A protein surface crowded with lysines and glutamates poses a problem of matching: a binder must meet charges of both signs and compensate for the water it strips from them. Here that surface belongs to an Lrp/AsnC family transcriptional regulator from a Candidatus Bathyarchaeota archaeon, and the binder is an antibody Fv. All structures and verdicts come from predictions of the interface, and none has been tested by experiment.

Target sequence: MVHAFILVKSAPGKDKAVEGEVSKVKGVKETHPVTGPYDLVAIVEVSELKEIGNLVREKIRVIDGVIETLTLICVSC

Starting design: VH: QVQLVESGGGVVQPGRSLRLSCAASGFTFSDHLMHWVRQAPGKGLEWVALIQLRSGRAYYSDSVKGRFTISRDNSKNTLYLQLKSLRPDDTAVYYCVGENVDLSTPLEYHWGQGTLVTVSS VL: DIQMTQSPSSLSASIGDRVTITCRASRHIGDDLNWYQHKPGRAPKLLIYEASNLKAGVPSRFSGSGSGTDFTFTISSLQPEDFATYYCQQDKALPLAFGGGTKVDIK

Here is the predicted structure of the unmutated complex.
């Protein structure tokens, strides 16, 4: 299993809408609003590393209001 | 075989509290998003709440926000709904629903048979 | 929030009839639309997920189509066990939402 944390930055006024959509992306186990330069963390577990790239590109970055993502691959989970 | 069995329903007066439980078996409970969905008499299905795989992050419909609390105990394979400040329009059959999030399997929603909550004076 | 408009609210049909039910979403939901069958005293049963995928074990007379905002559910030849209420449900975004339901009764 590959574990990742997807940091998501939302456009102004879009935080709740983005959280509601990211929370329903298949493969997303948990979401947490956070402080700092990003607004949301999505916790993801998949079988292969390429699935994370596909999930981010095809399911998360396409959400209206997502302006930036950062993928953190867990090295020791 | 997958099973979700709700319990704790009953007849209560407005303003009172009730706690529903849902016992799960036949699937890995800790790997599922868990929901409550209700159906008032003669009405359609209404989504009530969701709790993520780990305890703590929950989402509610506006109709119950601030009054209901969803929780889970993964060590007991049990989902809970605490209903406070009950109103007559909370009268419904309450269903426990499990949703898989694993990318490698087809989407599944597992449903219980429901437990009836009646709020009347 | 996403609203789901389901029609008709009820219909009467005979065994062997083709039955068509529609749902419309208040905004684009891609293919994140499910169809359920619900009989009184039973748990709702998922028939179709992601607009058009038939769940394993569900008879092939059930089908779904559509994407975006307009979705169709079809029973190609109605059987006695198909008299039930059917619901669409979006799972694109929280809060989740169901259509109002379609009761399919014997004519």
């Amino acid at each position: 299993m590959v574990h990742a944390f997807i940091l998501v930055k939302s456009a102004p006024g879009k935080d709740k809408a983005v959280e509601g959509e990211v929370s329903k992306v298949k493969g997303v186990k948990e979401t947490h609003p956070v402080t700092g330069p990003y607004d949301l963390v999505a916790i993801v577990e998949v079988s292969e590393l390429k699935e994370i790239g596909n999930l981010v590109r095809e399911k998360i970055r396409v959400i209206d209001g997502v302006i930036e993502t950062l993928t953190l691959i867990c090295v020791s989970c | 075989q997958v099973q979700l069995v709700e319990s704790g329903g009953g007849v209560v007066q407005p303003g009172r509290s009730l706690r529903l439980s849902c016992a799960a078996s036949g699937f890995t409970f800790s790997d599922h998003l868990m929901h409550w969905v209700r159906q008032a008499p003669g009405k359609g299905l209404e989504w009530v709440a969701l709790i993520q795989l780990r305890s703590g992050r929950a989402y509610y419909s506006d109709s119950v926000k601030g009054r209901f609390t969803i929780s889970r105990d993964n060590s007991k394979n049990t989902l809970y709904l605490q209903l406070k400040s009950l109103r007559p329009d909370d009268t419904a059959v309450y269903y426990c629903v499990g949703e898989n999030v694993d990318l490698s399997t087809p989407l599944e929603y597992h449903w219980g048979q429901g437990t009836l909550v009646t709020v009347s004076s | 929030d996403i609203q789901m408009t389901q029609s008709p609210s009820s219909l009467s049909a005979s065994i062997g009839d083709r039955v068509t039910i529609t749902c419309r979403a208040s905004r684009h939901i891609g293919d994140d639309l499910n169809w359920y069958q619900h009989k009184p005293g039973r748990a709702p049963k998922l028939l179709i997920y992601e607009a058009s995928n038939l769940k394993a074990g569900v008879p092939s007379r059930f089908s779904g189509s559509g994407s975006g905002t307009d979705f169709t559910f079809t029973i190609s030849s109605l059987q006695p066990e198909d008299f039930a209420t059917y619901y669409c449900q979006q799972d694109k975004a929280l809060p989740l939402a169901f259509g109002g339901g379609t009761k399919v009764d014997i004519k």

Numbering runs sequentially along each chain. Binder residues are marked VH or VL, and unmarked residues belong to the target. The starting design is the first running best.

How does VH Arg54Gln + Leu103Ile with VL Leu94Ile fare? It is far inferior by the score. The CDR-H2 arginine's salt bridge to Glu30 disappears, and the antibody docks differently: VH residue 103 in CDR-H3 moves from Lys26 and Gly27 to Leu49, Ile52 and Gly53, while VL residue 94 in CDR-L3 leaves Gly20 and Lys24 for Arg61 and Val62. No single substitution can be blamed.

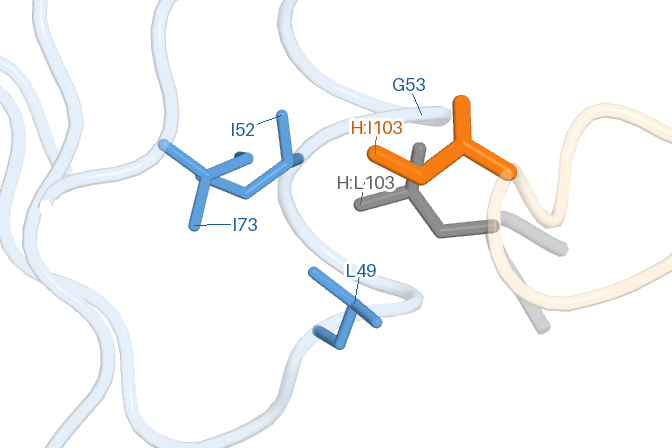
VH Leu103Ile is shown by target Leu49, Ile52 and Gly53, with the old binder overlaid on the candidate's pose, the old side chain gray, the new orange and target residues blue. Only one of the repeated predictions is pictured each time, with dashes for its possible hydrogen bonds; the text counts only contacts that most of the models share.

What about VH Arg54Pro + Leu103Ala + Tyr109Asn? The calculation strongly disfavors it. Proline rests against Glu30 but cannot pair with its charge, alanine keeps Lys26 but loses Gly27, and asparagine gives up a faint contact with Lys24. The missing salt bridge plausibly contributes.

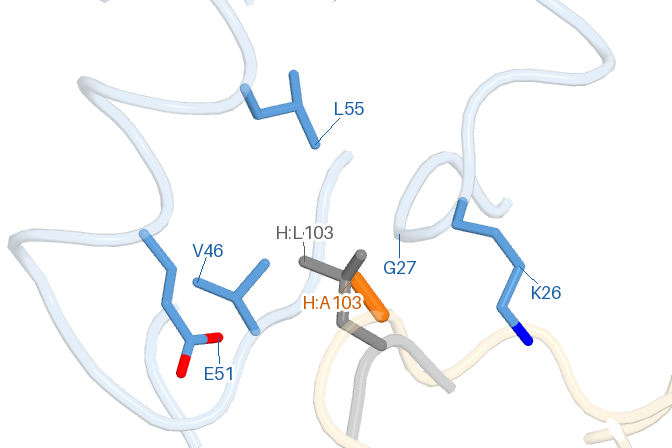
VH Leu103Ala appears with target Lys26, Gly27 and Val46.

What follows from VH Arg54Asn + Arg57Leu, both in CDR-H2? This candidate is far inferior to the running best. The arginines pair with Glu30 and Glu19, respectively, and with neutral replacements no reliable docking emerges, suggesting that these charges help orient the antibody.

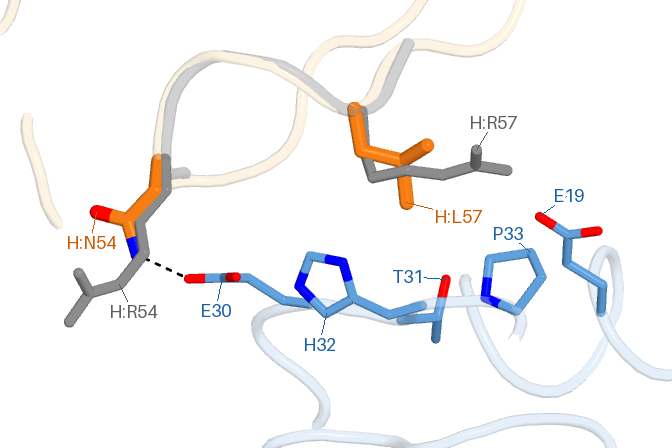
VH Arg54Asn + Arg57Leu is drawn with target Glu19, Glu30 and Pro33.

How is VH Glu99Tyr + Asn100Asp + Leu107Asp, all in CDR-H3, judged? It is disfavored. The glutamate's salt bridge to Lys24 gives way to a glancing tyrosine contact. New backbone hydrogen bonds with Lys26 and a salt bridge from VH Asp31 to Lys29 apparently do not compensate.

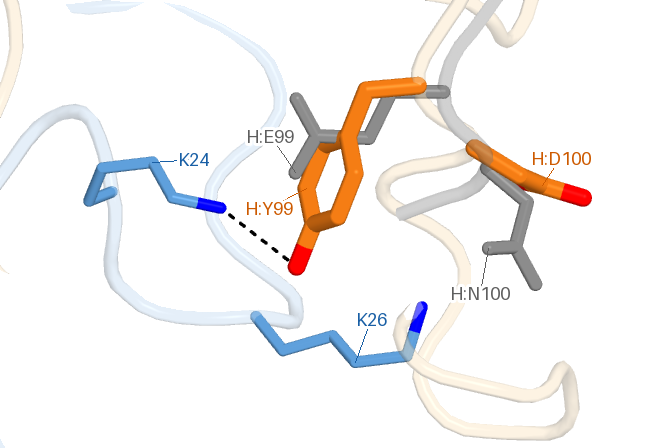
VH Glu99Tyr + Asn100Asp is shown beside target Lys24 and Lys26.

What happens with VH Val101Pro + VL Leu94Glu? The calculation heavily disfavors the pair and finds no dependable placement. The original residues make backbone hydrogen bonds to Gly27 and Gly20, respectively. Proline lacks an amide hydrogen and restricts the loop, while glutamate puts charge at a nonpolar contact, so either could be responsible.

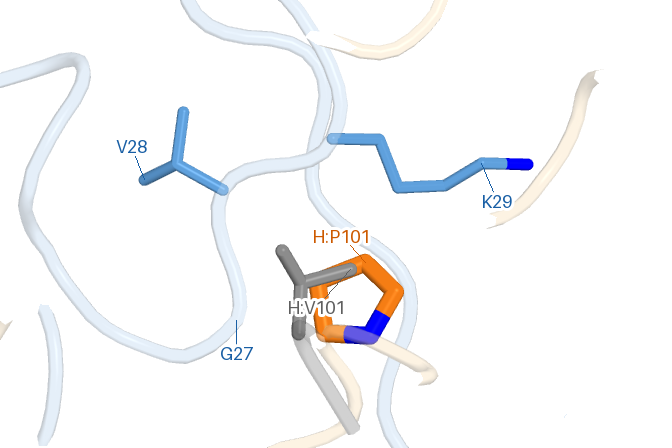
VH Val101Pro appears with target Gly27, Val28 and Lys29.

Where does VH Arg57Met + Tyr59Arg in CDR-H2 stand? It is inferior by the score. Methionine lies against His32, giving up Glu19 and Pro33, while the new arginine takes over the Glu19 salt bridge and keeps a hydrogen bond to Thr31. Supplying the charge from another position seems not to be equivalent.

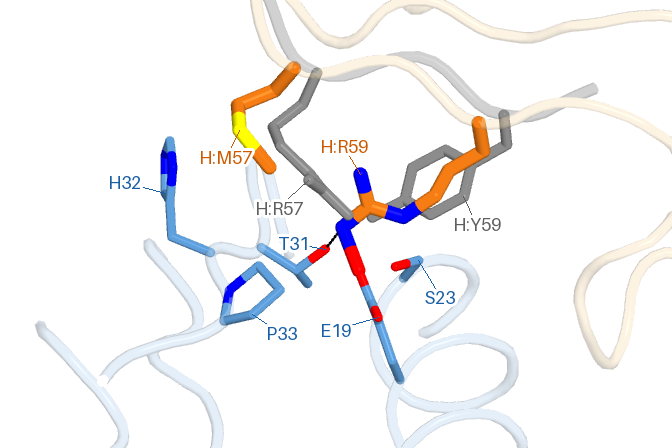
VH Arg57Met + Tyr59Arg is drawn with target Glu19, Thr31, His32 and Pro33.

How does VH Gln52Phe + Leu103Glu compare? The calculation disfavors it. Phenylalanine lies against Ser23, Lys29 and Glu30 but cannot reproduce glutamine's hydrogen bonds to Thr31. The new glutamate sits near Glu51, where repulsion may add to the cost.

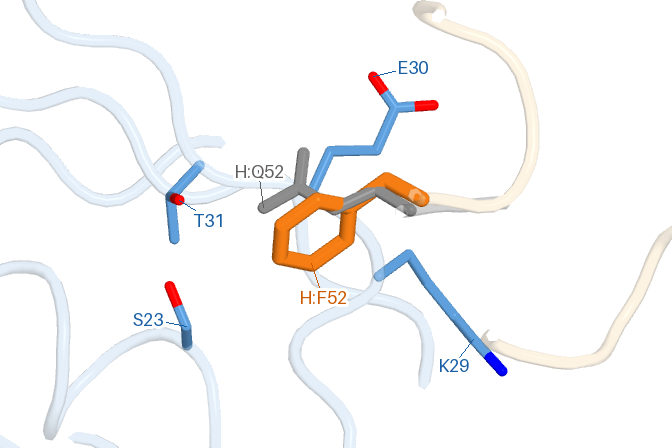
VH Gln52Phe is shown among target Ser23, Lys29, Glu30 and Thr31.

What comes of VH Ser55Phe + Ser104Asp, in CDR-H2 and CDR-H3? This candidate is superior by the score and becomes the running best. Neither serine holds a lasting contact. Now phenylalanine grazes Glu30 and His32, aspartate hydrogen-bonds to Ser47, and VH Leu103 reaches Glu51. These gains apparently outweigh the aspartate's closeness to the like-charged Glu51.

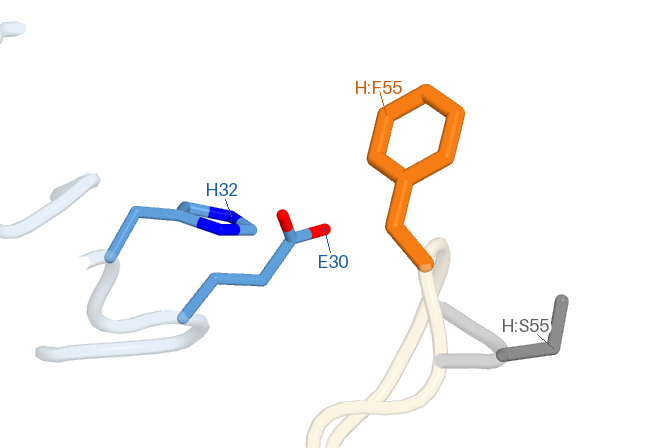
VH Ser55Phe appears beside target Glu30 and His32.

How does VH Asp104Phe + VL Leu94Gln fare on this background? It is far inferior, and its docking is uncertain. Phenylalanine cannot make the side-chain hydrogen bond to Ser47, and polar glutamine replaces a leucine resting on Gly20 and Lys24. Either change could matter.

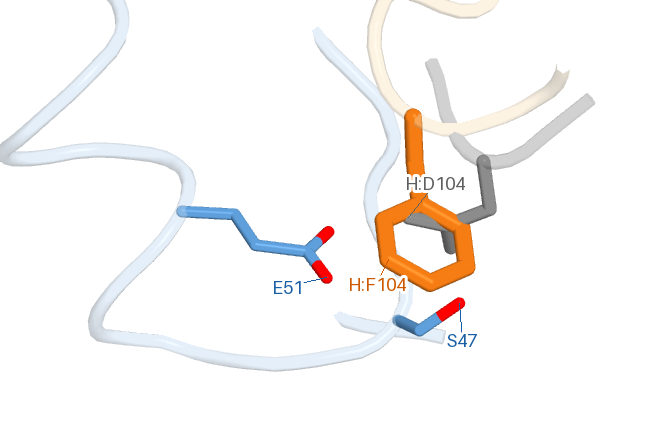
VH Asp104Phe is overlaid on the earlier design's pose near target Ser47 and Glu51.

What about VH Leu33Ser + Leu103Tyr, in CDR-H1 and CDR-H3? The calculation favors it, and both substitutions carry forward. Serine gives up only marginal contacts with Lys24 and Lys29. Tyrosine retains Lys26 and Glu51 and extends to Val46 and Leu55, so covering this nonpolar patch is a plausible benefit. VH Tyr109 also gains a hydrogen bond to Lys24.

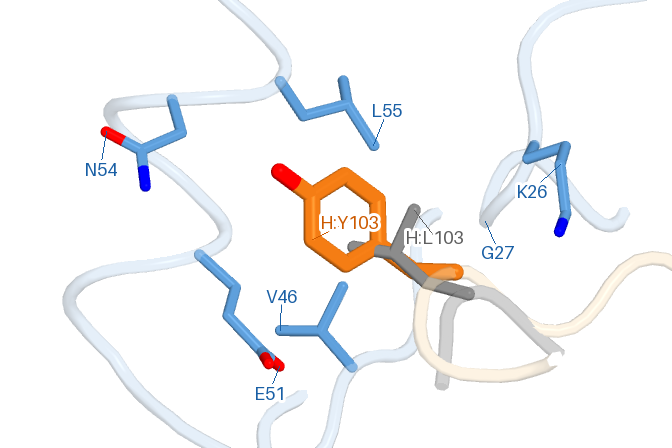
VH Leu103Tyr is drawn with target Lys26, Val46, Glu51 and Leu55.

How is VH Asp102Leu + Thr105Ser with VL Leu94Tyr judged? It is inferior to the running best. Serine still hydrogen-bonds to Lys26 and tyrosine preserves its predecessor's contacts, but the CDR-H3 aspartate's salt bridge to Lys29 is gone. That may explain the decline, together with lost bonds from VH Gln52 to Thr31 and VH Arg54 to Glu45.

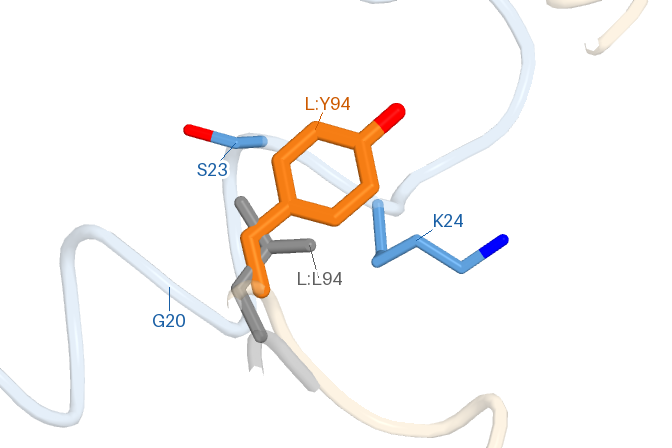
VL Leu94Tyr is shown with target Gly20, Ser23 and Lys24.

What does VH Gly56Lys + Arg57Gln do in CDR-H2? The calculation disfavors it. The loop keeps its net charge, but lysine finds no stable partner and glutamine only brushes Glu19 and Pro33. A charge seems useful here only if it reaches its counterpart.

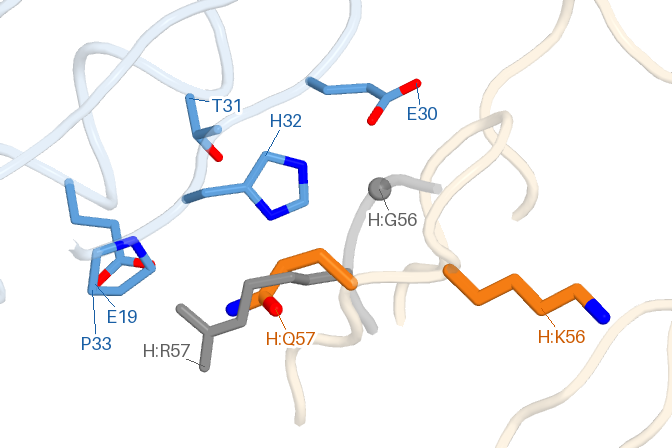
VH Gly56Lys + Arg57Gln appears with target Glu19, His32 and Pro33.

Where does VH Phe55Arg + VL Leu94Glu stand? It is far inferior by the score. Arginine, like phenylalanine, merely skims Glu30 and His32, while glutamate keeps the Gly20 backbone bond and Lys24 contact but loses Ser23. These modest changes do not explain so large a drop, though partly burying a carboxylate might.

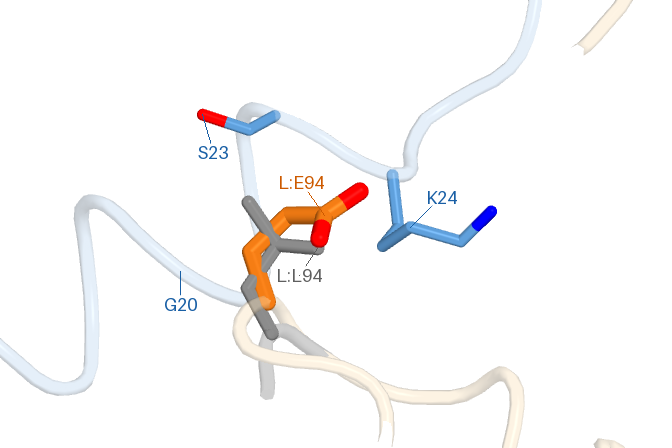
VL Leu94Glu is drawn beside target Gly20, Ser23 and Lys24.

What results from VH Leu53Tyr + Asp102Asn? The candidate is disfavored. The CDR-H2 tyrosine stays against Lys29 and adds a hydrogen bond to Glu45, but asparagine reduces the Lys29 salt bridge to a hydrogen bond, and VH Asp104 loses its bond to Ser47. A new salt bridge from VL Glu50 to Lys26 apparently cannot offset this.

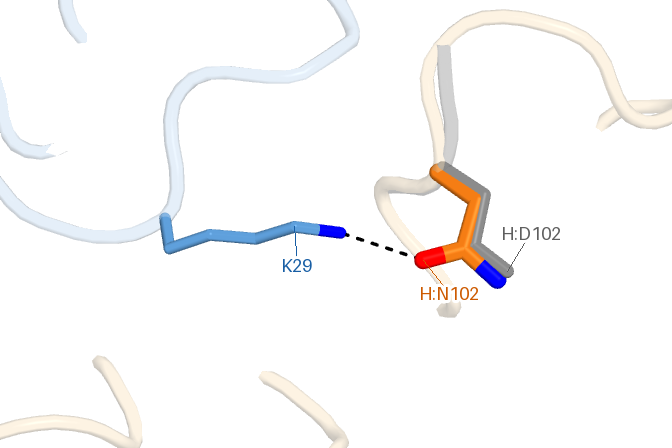
VH Asp102Asn is shown with target Lys29.

How does VH Ser33Phe + Phe55Ser with VL Leu94Ile compare? It is superior by the score and becomes the running best. VH Phe33 leans on Lys29, which serine did not engage, VH residue 55 remains peripheral, and isoleucine keeps the Gly20 bond and Lys24 contact. In CDR-H2, VH Gln52 gains a hydrogen bond to Ser23, VH Leu53 a backbone bond to Lys29, and VH Arg54 a salt bridge to Glu30. Better seating of this loop may outweigh the lost pairing of VL Asp91 with Lys24.

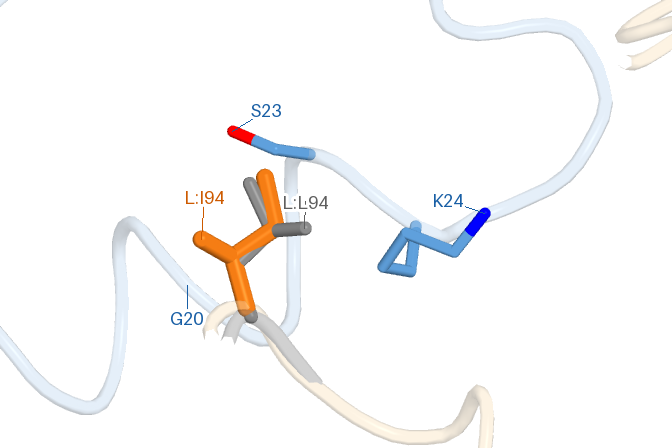
VL Leu94Ile appears with target Gly20, Ser23 and Lys24.

What happens with VH Gln52Tyr + Arg54Gln and VL Lys92Tyr? The calculation strongly disfavors it and yields no trustworthy complex. The substitutions remove the glutamine bonded to Ser23 and Thr31, the arginine paired with Glu30 and Glu45, and the CDR-L3 lysine paired with Glu21, probably stripping away too much polar anchoring.

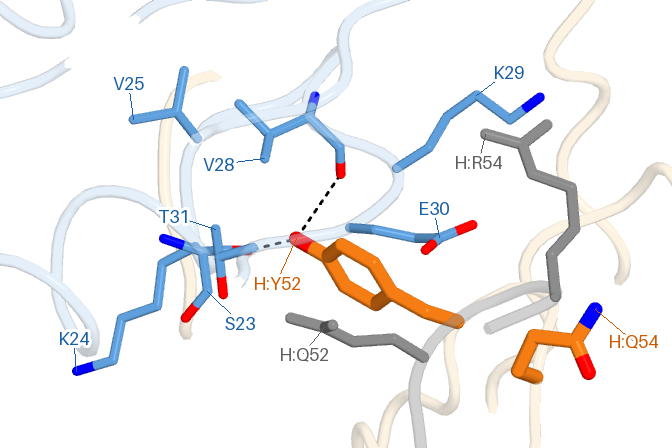
VH Gln52Tyr + Arg54Gln is drawn with target Ser23, Lys29, Glu30 and Thr31.

The best design overall carries VH Leu33Phe + Leu103Tyr + Ser104Asp and VL Leu94Ile, with VH residue 55 back to serine. It is far superior to the start by the score, and its interface is predicted with confidence.

Final design: VH: QVQLVESGGGVVQPGRSLRLSCAASGFTFSDHFMHWVRQAPGKGLEWVALIQLRSGRAYYSDSVKGRFTISRDNSKNTLYLQLKSLRPDDTAVYYCVGENVDYDTPLEYHWGQGTLVTVSS VL: DIQMTQSPSSLSASIGDRVTITCRASRHIGDDLNWYQHKPGRAPKLLIYEASNLKAGVPSRFSGSGSGTDFTFTISSLQPEDFATYYCQQDKAIPLAFGGGTKVDIK

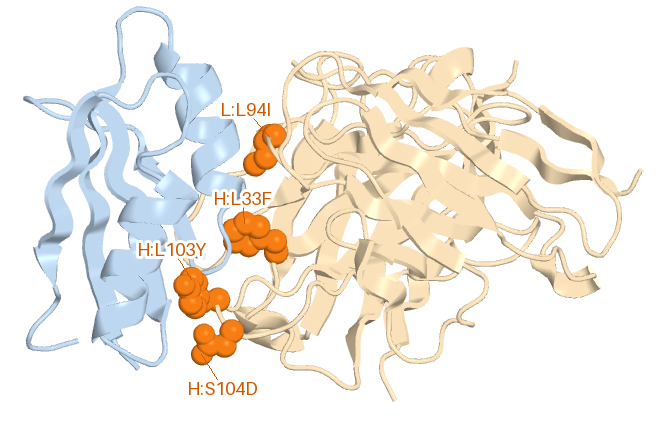
The whole final complex is shown with the target pale blue, the binder pale orange and side chains that differ from the start as orange spheres.

Because every candidate combines substitutions, the preferences of single positions remain inferences. The predictions favor precisely placed opposite charges: VH Arg54 for Glu30 and Glu45, VH Arg57 for Glu19, VH Glu99 for Lys24, and VH Asp102 for Lys29, with VL Arg27 and VL Lys92 meeting Glu21. They also favor hydrogen bonding from VH Gln52 and VH Tyr59 to Thr31 and from VH Asp104 to Ser47, along with the backbone pairing of VH Val101 with Gly27.

Around this polar network, the favored design places aromatic rings at VH position 33, against Lys29, and VH position 103, over Val46 and Leu55, and keeps an aliphatic side chain at VL position 94 beside Lys24. The calculations argue against neutralizing or relocating the paired charges, putting an aromatic ring at VH position 52 or proline at VH positions 54 and 101, and placing glutamate or glutamine at VL position 94.